Substitutions in a nanobody against an AAA+ ATPase domain

The binder covers a surface of helices and loops on an AAA+ ATPase domain-containing protein from Actinomycetes. All structures and binding effects here are computed, not measured.

Target: MGYPGRLILLCGLPGSGKTTLARRLARELPAIRLCPDEWLSGLGVDPYAEEARDRLEGLLRQHAYELLRLGQDVILEFGFWARAERDELRLAARALGAAVELRYLDVPLDVLWRRLESRNSAGAQEVALISKDAIERWAKVFQAPDQDELALFDKPHVQRDG

Starting nanobody: QVQLVESGGGLVQTGGSLRLSCAASGRTSSIKAMGWFRQAPGKEREFVSSIIFFNDVTFYANSVKGRFTISRDNAKNTVYLQMNSLKAEDTAVYYCAARLRYPRDFDSPRSYGYWGQGTQVTVSS

Co-folded model of the target and the binder:
């Protein structure tokens, strides 16, 4: 039996750069990205159908565990706004003997707004028009990781076969 | 499965108050957020208020800020909507909604998978 892969959780609000980071890491490690937005888009599912997204994220979580058991590194692009959700994934990875990283993209709200405002103006079809008020409300729900929580995760890994 | 039962609706005069309750039963330990929505005849269901269970953060539609207060009893899986200074425009069927997954959006009906049957609030002038 080989050793399990490494789980990488990308944590941040919309517009924080999670997808860009995920694509770079996927090439470099390598790793498999599990991005709910891409799956929903590929299935033609309404991007605002939160129930479908929630079910998909549950299925992708289980698929990630299967990949980790086979030695494959996995990146989850779920956003991970809640501390309890991050705890669940960390404990599940530990139970598999897998290393687990949390990559927190801490971007100031004004920078997020500028990025999303630019995206709205460009007519991005996969993302709803997002108001500044919505961003401020998201930030109130978001439980930003603190240093004590970050210390519970493994240090970022560089190339696997380097 | 979660079941939601609203109560406390009725007829009240402009300027009056009502308190709505929504009792949850079933898989209540999984509830991550609850909210109130309302629908007047011929209109779309609109957001009124919500509360996030893991941090008790509350949100309100601009039309009700300062007049309505959402709260919950942690032990009873019940949320309340205290409605003060009621106006004719508050007349609607009020629906309780629950979400069992970690919320990222809390003011859209699509963010909630479970709904009560509604309770009528009528504000007479």
């Amino acid at each position: 039996m080989g050793y399990p892969g490494r789980l990488i959780l990308l944590c941040g609000l919309p517009g924080s750069g999670k997808t860009t980071l995920a694509r770079r890491l996927a090439r470099e490690l390598p790793a498999i990205r599990l991005c709910p937005d891409e799956w929903l888009s590929g299935l033609g599912v309404d991007p605002y159908a939160e129930e479908a997204r929630d079910r998909l994220e549950g299925l992708l979580r289980q698929h990630a565990y299967e990949l980790l058991r086979l030695g494959q590194d996995v990146i989850l692009e779920f956003g991970f706004w809640a501390r309890a959700e991050r705890d669940e994934l960390r404990l599940a990875a530990r139970a598999l003997g897998a290393a687990v990283e949390l990559r927190y993209l801490d971007v100031p709200l004004d920078v997020l707004w500028r990025r999303l405002e630019s995206r709205n103006s460009a007519g991005a079809q996969e993302v709803a028009l997002i108001s500044k008020d919505a961003i401020e409300r998201w930030a109130k729900v978001f439980q930003a990781p603190d240093q004590d929580e970050l210390a519970l995760f493994d240090k970022p890994h560089v190339q696997r076969d380097g | 499965q979660v079941q939601l039962v609203e109560s406390g609706g009725g007829l009240v005069q402009t300027g009056g108050s009502l308190r709505l309750s929504c009792a949850a039963s079933g898989r209540t330990s999984s509830i991550k957020a609850m909210g109130w929505f309302r629908q007047a005849p011929g209109k779309e269901r609109e957001f009124v208020s919500s509360i996030i269970f893991f941090n008790d953060v509350t949100f309100y539609a601009n039309s009700v800020k300062g007049r309505f207060t959402i709260s919950r009893d942690n032990a009873k899986n019940t949320v309340y909507l205290q409605m003060n200074s009621l106006k004719a425009e508050d007349t609607a069927v009020y629906y309780c909604a629950a979400r069992l997954r970690y919320p990222r959006d809390f003011d859209s009906p699509r963010s909630y998978g479970y709904w009560g049957q509604g309770t009528q609030v009528t504000v007479s002038s």

Numbering runs sequentially along each chain, without an antibody scheme. Substitutions are always in the binder, and each variant is built from and compared with the incumbent, the best design so far.

1. Tighter or looser binding after p.Phe59Tyr and p.Arg110Asn? Prediction: looser. In the incumbent, CDR2's Phe59 rests on target Arg137, Lys140 and Val141, while CDR3's Arg110 pairs with target Asp46 and lies against Tyr48. The variant cannot be placed reliably, so the added hydroxyl and the lost charge are both suspects.

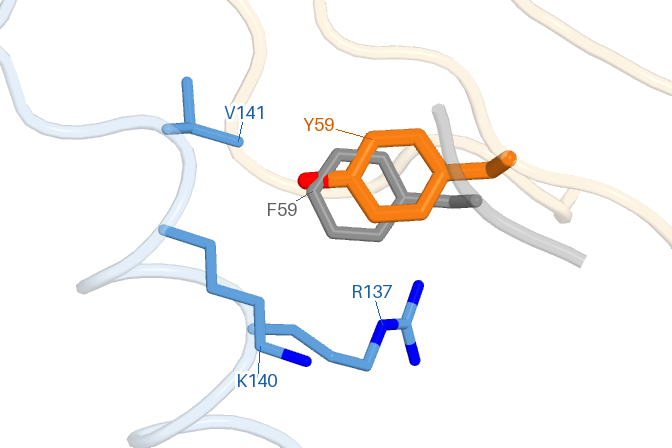
The p.Phe59Tyr site beside target Arg137, Lys140 and Val141, with the old side chain gray, the new one orange and target residues blue. The close-ups each come from a single predicted structure, whose polar contacts are dashed; some don't hold up in repeat predictions, and the text doesn't count them.

2. Are p.Arg99Ala and p.Arg101Ile, both in CDR3, worth making? Prediction: probably not, as binding falls. Ala99 gives up salt bridges to target Glu50 and Asp54. Ile101 contacts target Glu50, Arg53 and Asp54, where arginine touched only Asp54, but removing two positive charges beside these acids plausibly costs more.

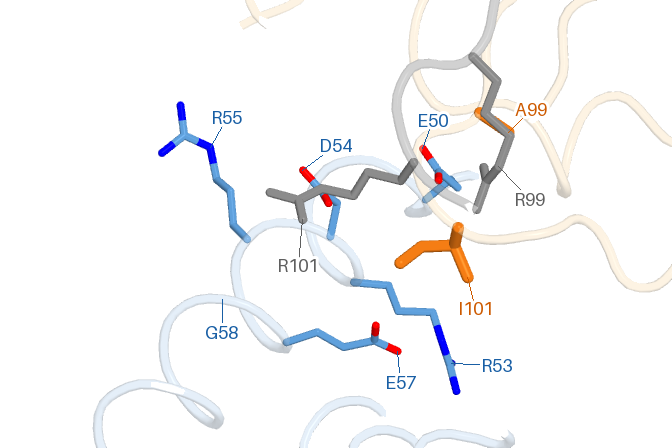
Substitutions p.Arg99Ala and p.Arg101Ile near target Glu50, Arg53 and Asp54.

3. Is the p.Arg104Asn variant stronger or weaker than the incumbent? Prediction: about on par. In CDR3, Arg104 pairs with target Glu57 and touches Trp81 and the Phe78 backbone, but sits near the like-charged Arg53. The pose shifts, Asn104's backbone hydrogen-bonds to target Trp138, and binder Arg27 reaches target Asp54. Gains and losses appear to cancel.

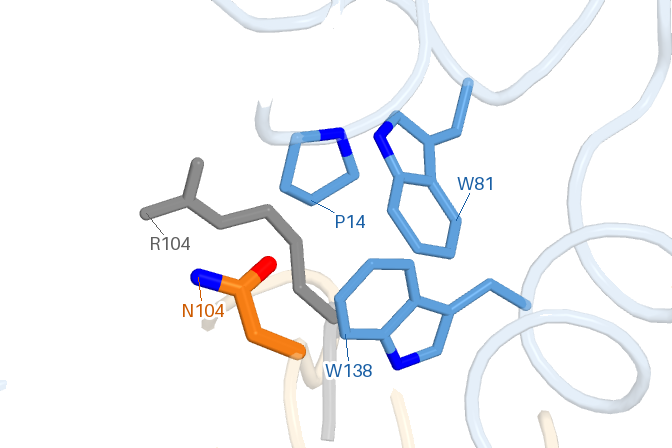
Substitution p.Arg104Asn near target Trp81 and Trp138, with the old binder laid onto the new pose.

4. Tighter or looser after p.Ile52Phe and p.Arg104Pro? Prediction: tighter. CDR2's Phe52 keeps isoleucine's contact with target Val141, using a larger surface. The pose shifts, Pro104 packs against target Trp138 with a backbone hydrogen bond, and binder Tyr102 reaches target Trp81. Better nonpolar packing may explain the gain, though neither substitution is isolated. Both carry forward.

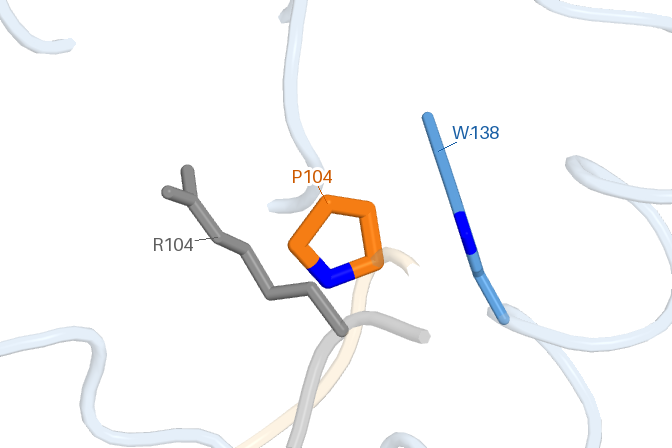
Substitution p.Arg104Pro beside target Trp138, with the old binder laid onto the new pose.

5. Is it worth adding p.Leu100Ile and p.Gly113Tyr in CDR3? Prediction: probably not; binding declines. Ile100 keeps leucine's contacts with target Glu50 and Asp54, and Tyr113 covers target Glu50 and Glu51, where glycine only grazed Glu50. Binder Tyr102 loses its hydrogen bond to target Glu85, but the contacts offer no clear cause.

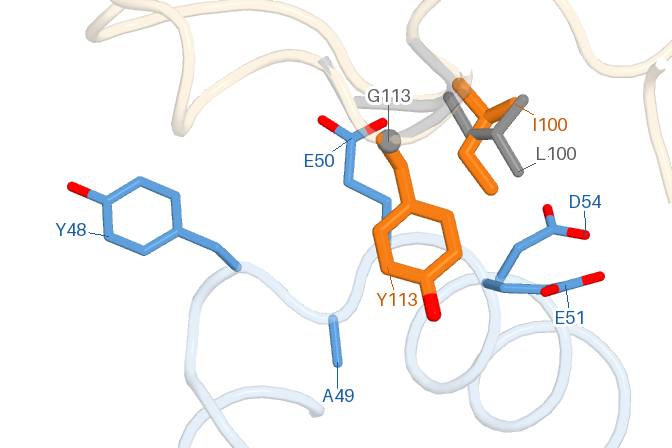
Substitutions p.Leu100Ile and p.Gly113Tyr near target Glu50, Glu51 and Asp54.

6. Does p.Arg27Lys make a stronger or weaker binder? Prediction: neither. Lysine preserves this CDR1 position's salt bridge to target Asp54, suggesting that either positive side chain serves.

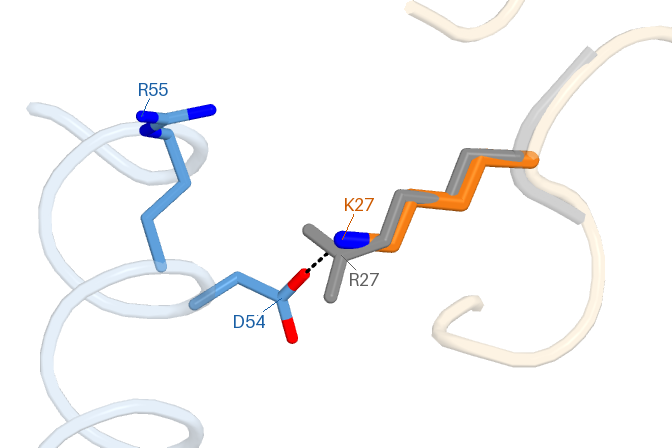
Substitution p.Arg27Lys beside target Asp54 and Arg55.

7. Tighter or looser with p.Val57Trp and p.Arg101Glu? Prediction: much looser, with no dependable pose. CDR2's Val57 touches target Lys140, while Arg101 lies along target Glu50 and Arg53 and hydrogen-bonds to the Pro47 backbone. Glutamate might suit Arg53 but could repel the surrounding acids, and tryptophan may be too bulky.

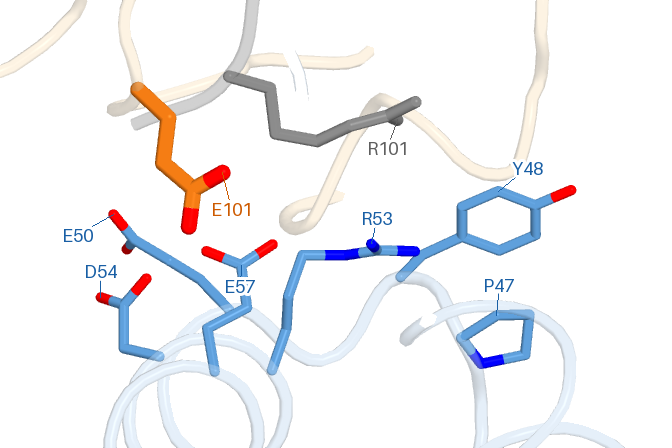
Substitution p.Arg101Glu among target Pro47, Glu50, Arg53 and Asp54.

8. Would p.Asp107Arg and p.Tyr112Gly in CDR3 pay off? Prediction: not for binding, which is about unchanged. Asp107 only brushes target Arg137, and arginine packs there despite the like charge. Tyr112 has no lasting contact, and glycine merely skims target Tyr48 and Glu50. Neither original side chain seems essential in this pose.

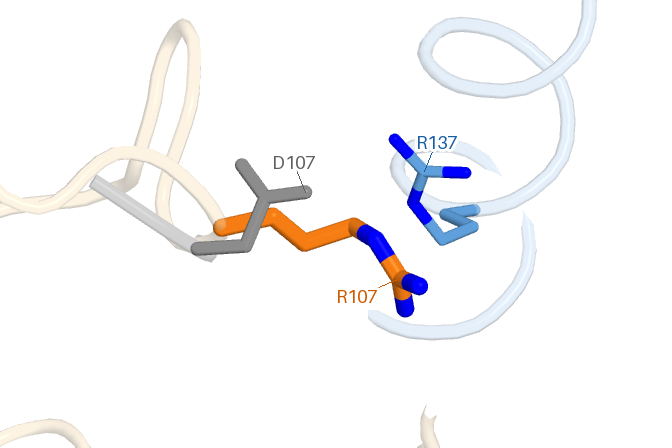
Substitution p.Asp107Arg beside target Arg137.

9. Is the p.Pro103Glu variant stronger or weaker? Prediction: roughly level. Glutamate loses most of this CDR3 proline's contact with target Trp81, and binder Pro104 loses its hydrogen bond to target Trp138. The interface apparently tolerates both losses.

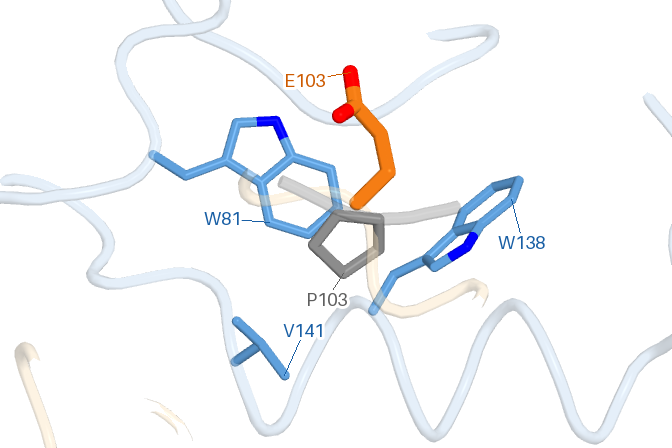
Substitution p.Pro103Glu near target Trp81, Trp138 and Val141.

10. Tighter or looser after p.Arg101His and p.Gly113Arg? Prediction: looser. His101 stays against target Glu50 and Arg53 and hydrogen-bonds to the latter, but loses the bond to target Pro47. Arg113 meets target Glu50 without a salt bridge. Histidine's shorter reach or the loss of glycine's flexibility could be responsible.

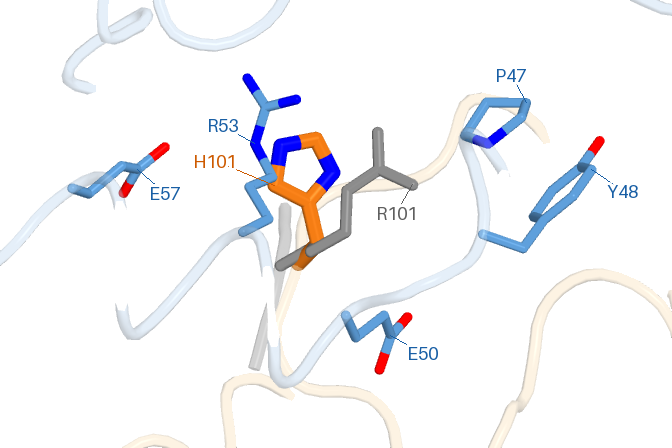
Substitution p.Arg101His near target Pro47, Glu50 and Arg53.

11. Are p.Asn55Arg and p.Leu100Arg worthwhile? Prediction: probably not, since binding drops. Arg100 turns leucine's packing on target Asp54 into a salt bridge. In CDR2, however, Arg55 loses asparagine's hydrogen bond to the target Val141 backbone, and binder Phe54 leaves target Ala82 and Val141. The CDR2 losses may outweigh the new charge pair.

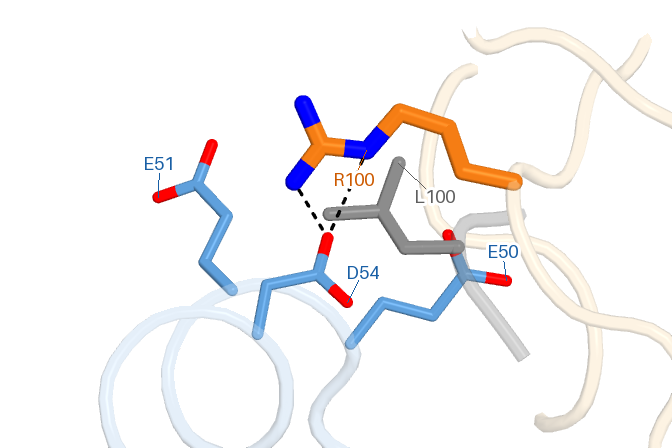
Substitution p.Leu100Arg near target Glu50, Glu51 and Asp54.

12. Stronger or weaker than the incumbent with p.Arg27Leu and p.Phe52Ile? Prediction: weaker. Leu27 cannot form the salt bridge to target Asp54. The smaller Ile52 still touches target Val141, but binder Phe106 leaves target Arg137. Either substitution could account for the decline.

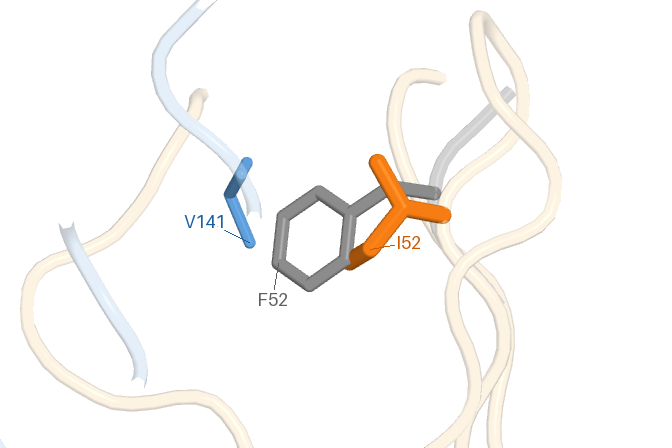
Substitution p.Phe52Ile beside target Val141.

13. Tighter or looser after p.Arg99Glu and p.Arg110Glu? Prediction: far looser, and no reliable pose emerges. Arg99 only grazes target Glu50, and Arg110 lies on target Tyr48. Modest as these contacts are, two charge reversals near an acidic surface probably bring repulsion.

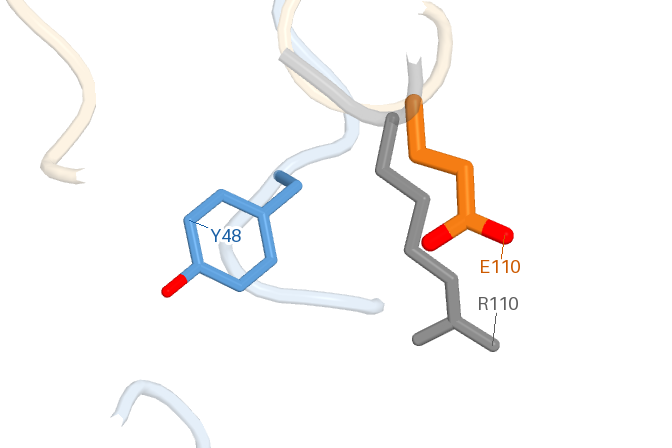
Substitution p.Arg110Glu beside target Tyr48.

14. Is it worth combining p.Leu100Arg with p.Pro104Ile? Prediction: probably yes, with a gain in binding. Arg100 keeps leucine's backbone hydrogen bond to target Glu50 and adds salt bridges to Glu51 and Asp54. Binder Arg27 also reaches target Glu51, while Ile104 retains the backbone bond to target Trp138. Charge pairing is a plausible cause, although variant 11 shows that Arg100 guarantees nothing. Both substitutions are kept.

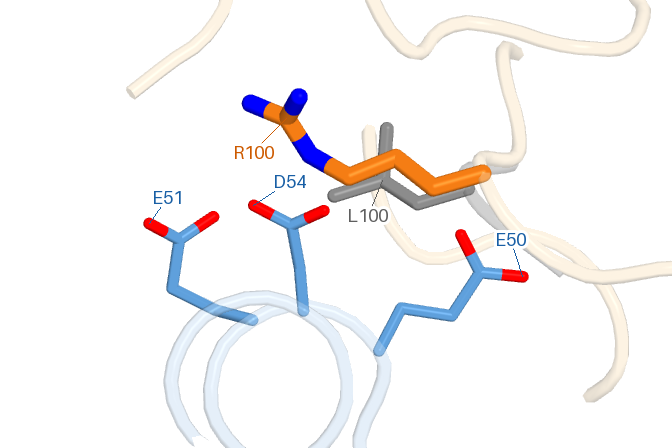
Substitution p.Leu100Arg facing target Glu50, Glu51 and Asp54.

15. Do p.Arg27Tyr and p.Ile104Phe give a stronger or weaker binder? Prediction: weaker. Phe104 adds packing against target Ile130 and Trp138, but Tyr27 forfeits salt bridges to target Glu51 and Asp54, and binder Arg100 also loses target Glu51. The lost charge pairs seem to outweigh the extra packing.

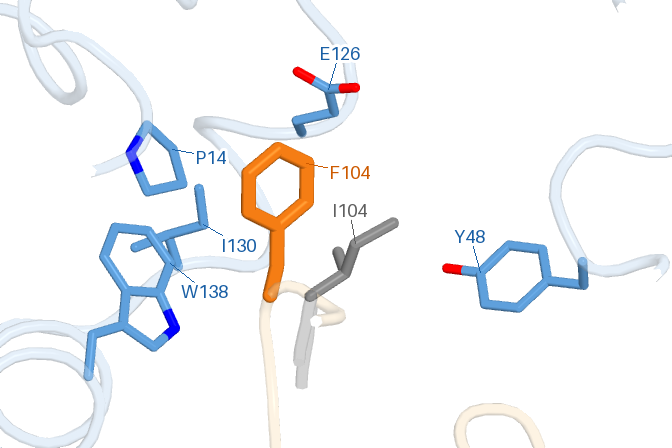
Substitution p.Ile104Phe near target Ile130 and Trp138.

16. Tighter or looser with p.Val57Phe and p.Ser111Met? Prediction: looser. Phe57 keeps valine's contact with target Lys140, and CDR3's Met111 settles on target Tyr48, which serine only brushed. Binder Phe59 loses its contact with target Lys140, perhaps crowded by the new ring.

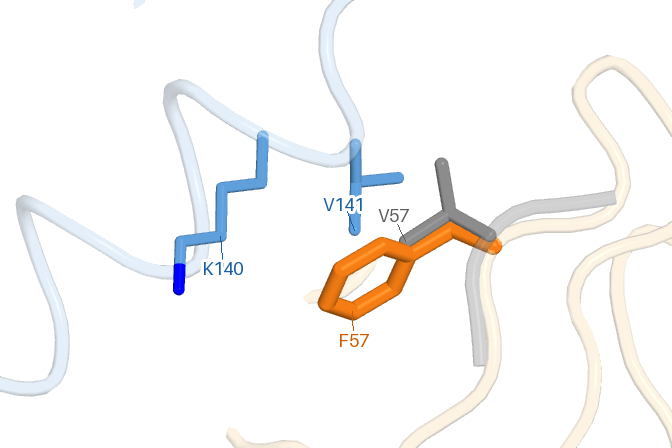
Substitution p.Val57Phe beside target Lys140 and Val141.

17. Are p.Val57Gln and p.Arg110Leu worth trying? Prediction: probably not; binding falls sharply. Gln57 still touches target Lys140, while Leu110 hardly reaches target Tyr48, where arginine packed. Losing arginine's length and charge may matter, but these small contact changes do not explain so large a drop.

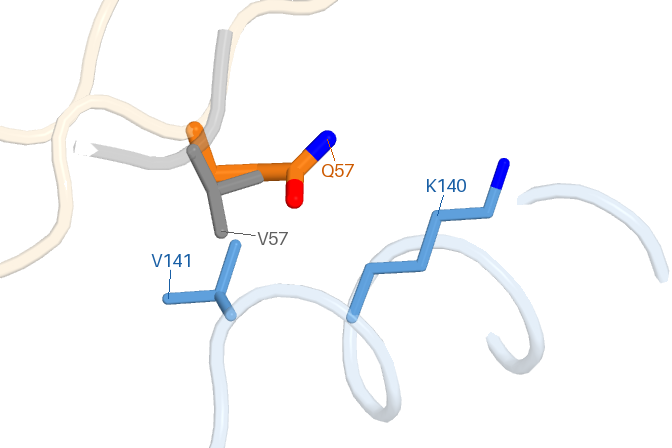
Substitution p.Val57Gln beside target Lys140 and Val141.

18. Is the p.Phe54Asn variant stronger or weaker than the incumbent? Prediction: stronger. In CDR2, Phe54 packs against target Ala82, Val141 and Gln143. Asn54 keeps the Gln143 contact and backbone bond, and adds a hydrogen bond to the target Val141 backbone. Binder Asn55 gains one to the target Lys140 backbone, while binder Val57 and Tyr102 close onto target Val141. A small amide appears to seat the loop better, and this substitution, made alone, is kept.

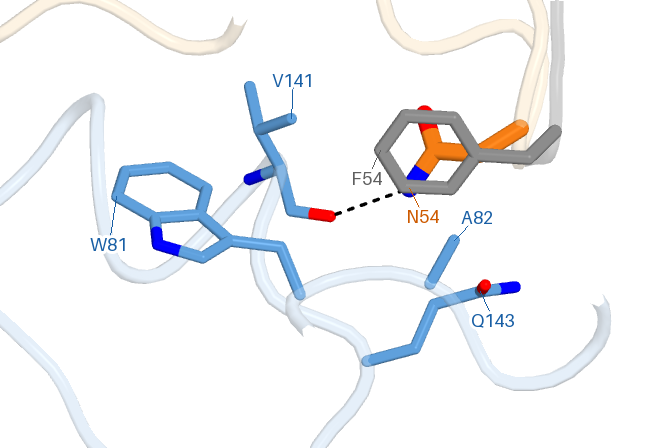
Substitution p.Phe54Asn near target Ala82, Val141 and Gln143.

The best design overall carries p.Ile52Phe, p.Phe54Asn, p.Leu100Arg and p.Arg104Ile. It is predicted to bind far better than the starting nanobody, with a confidently modelled interface.

Final nanobody: QVQLVESGGGLVQTGGSLRLSCAASGRTSSIKAMGWFRQAPGKEREFVSSIFFNNDVTFYANSVKGRFTISRDNAKNTVYLQMNSLKAEDTAVYYCAARRRYPIDFDSPRSYGYWGQGTQVTVSS

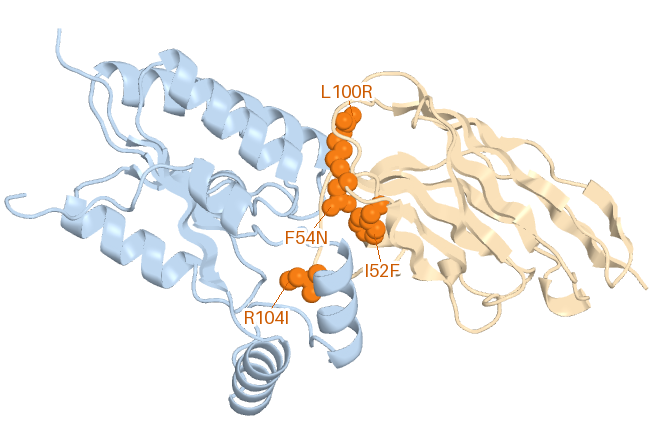
The whole final complex, with the target pale blue, the binder pale orange and side chains that differ from the start as orange spheres.

Against target Glu50, Glu51 and Asp54, the predictions favor positive charge: arginine or lysine at binder position 27 and arginine at 100. They also favor keeping binder Arg99, Arg101 and Arg110, the last against target Tyr48, although these are only ever replaced alongside another substitution.

Around target Trp81, Ile130, Arg137, Trp138 and Val141, the favored design offers nonpolar and aromatic packing from binder Phe52, Val57, Phe59, Tyr102, Ile104 and Phe106. The target backbone from Lys140 to Gln143 suits the small hydrogen-bonding asparagines at binder positions 54 and 55.

The predictions argue against acids at binder positions 99, 101 and 110, neutral residues at 27, and larger side chains at 55, 57 and 113. Those warnings all rest on paired substitutions, so each points to a likely liability rather than an isolated cause.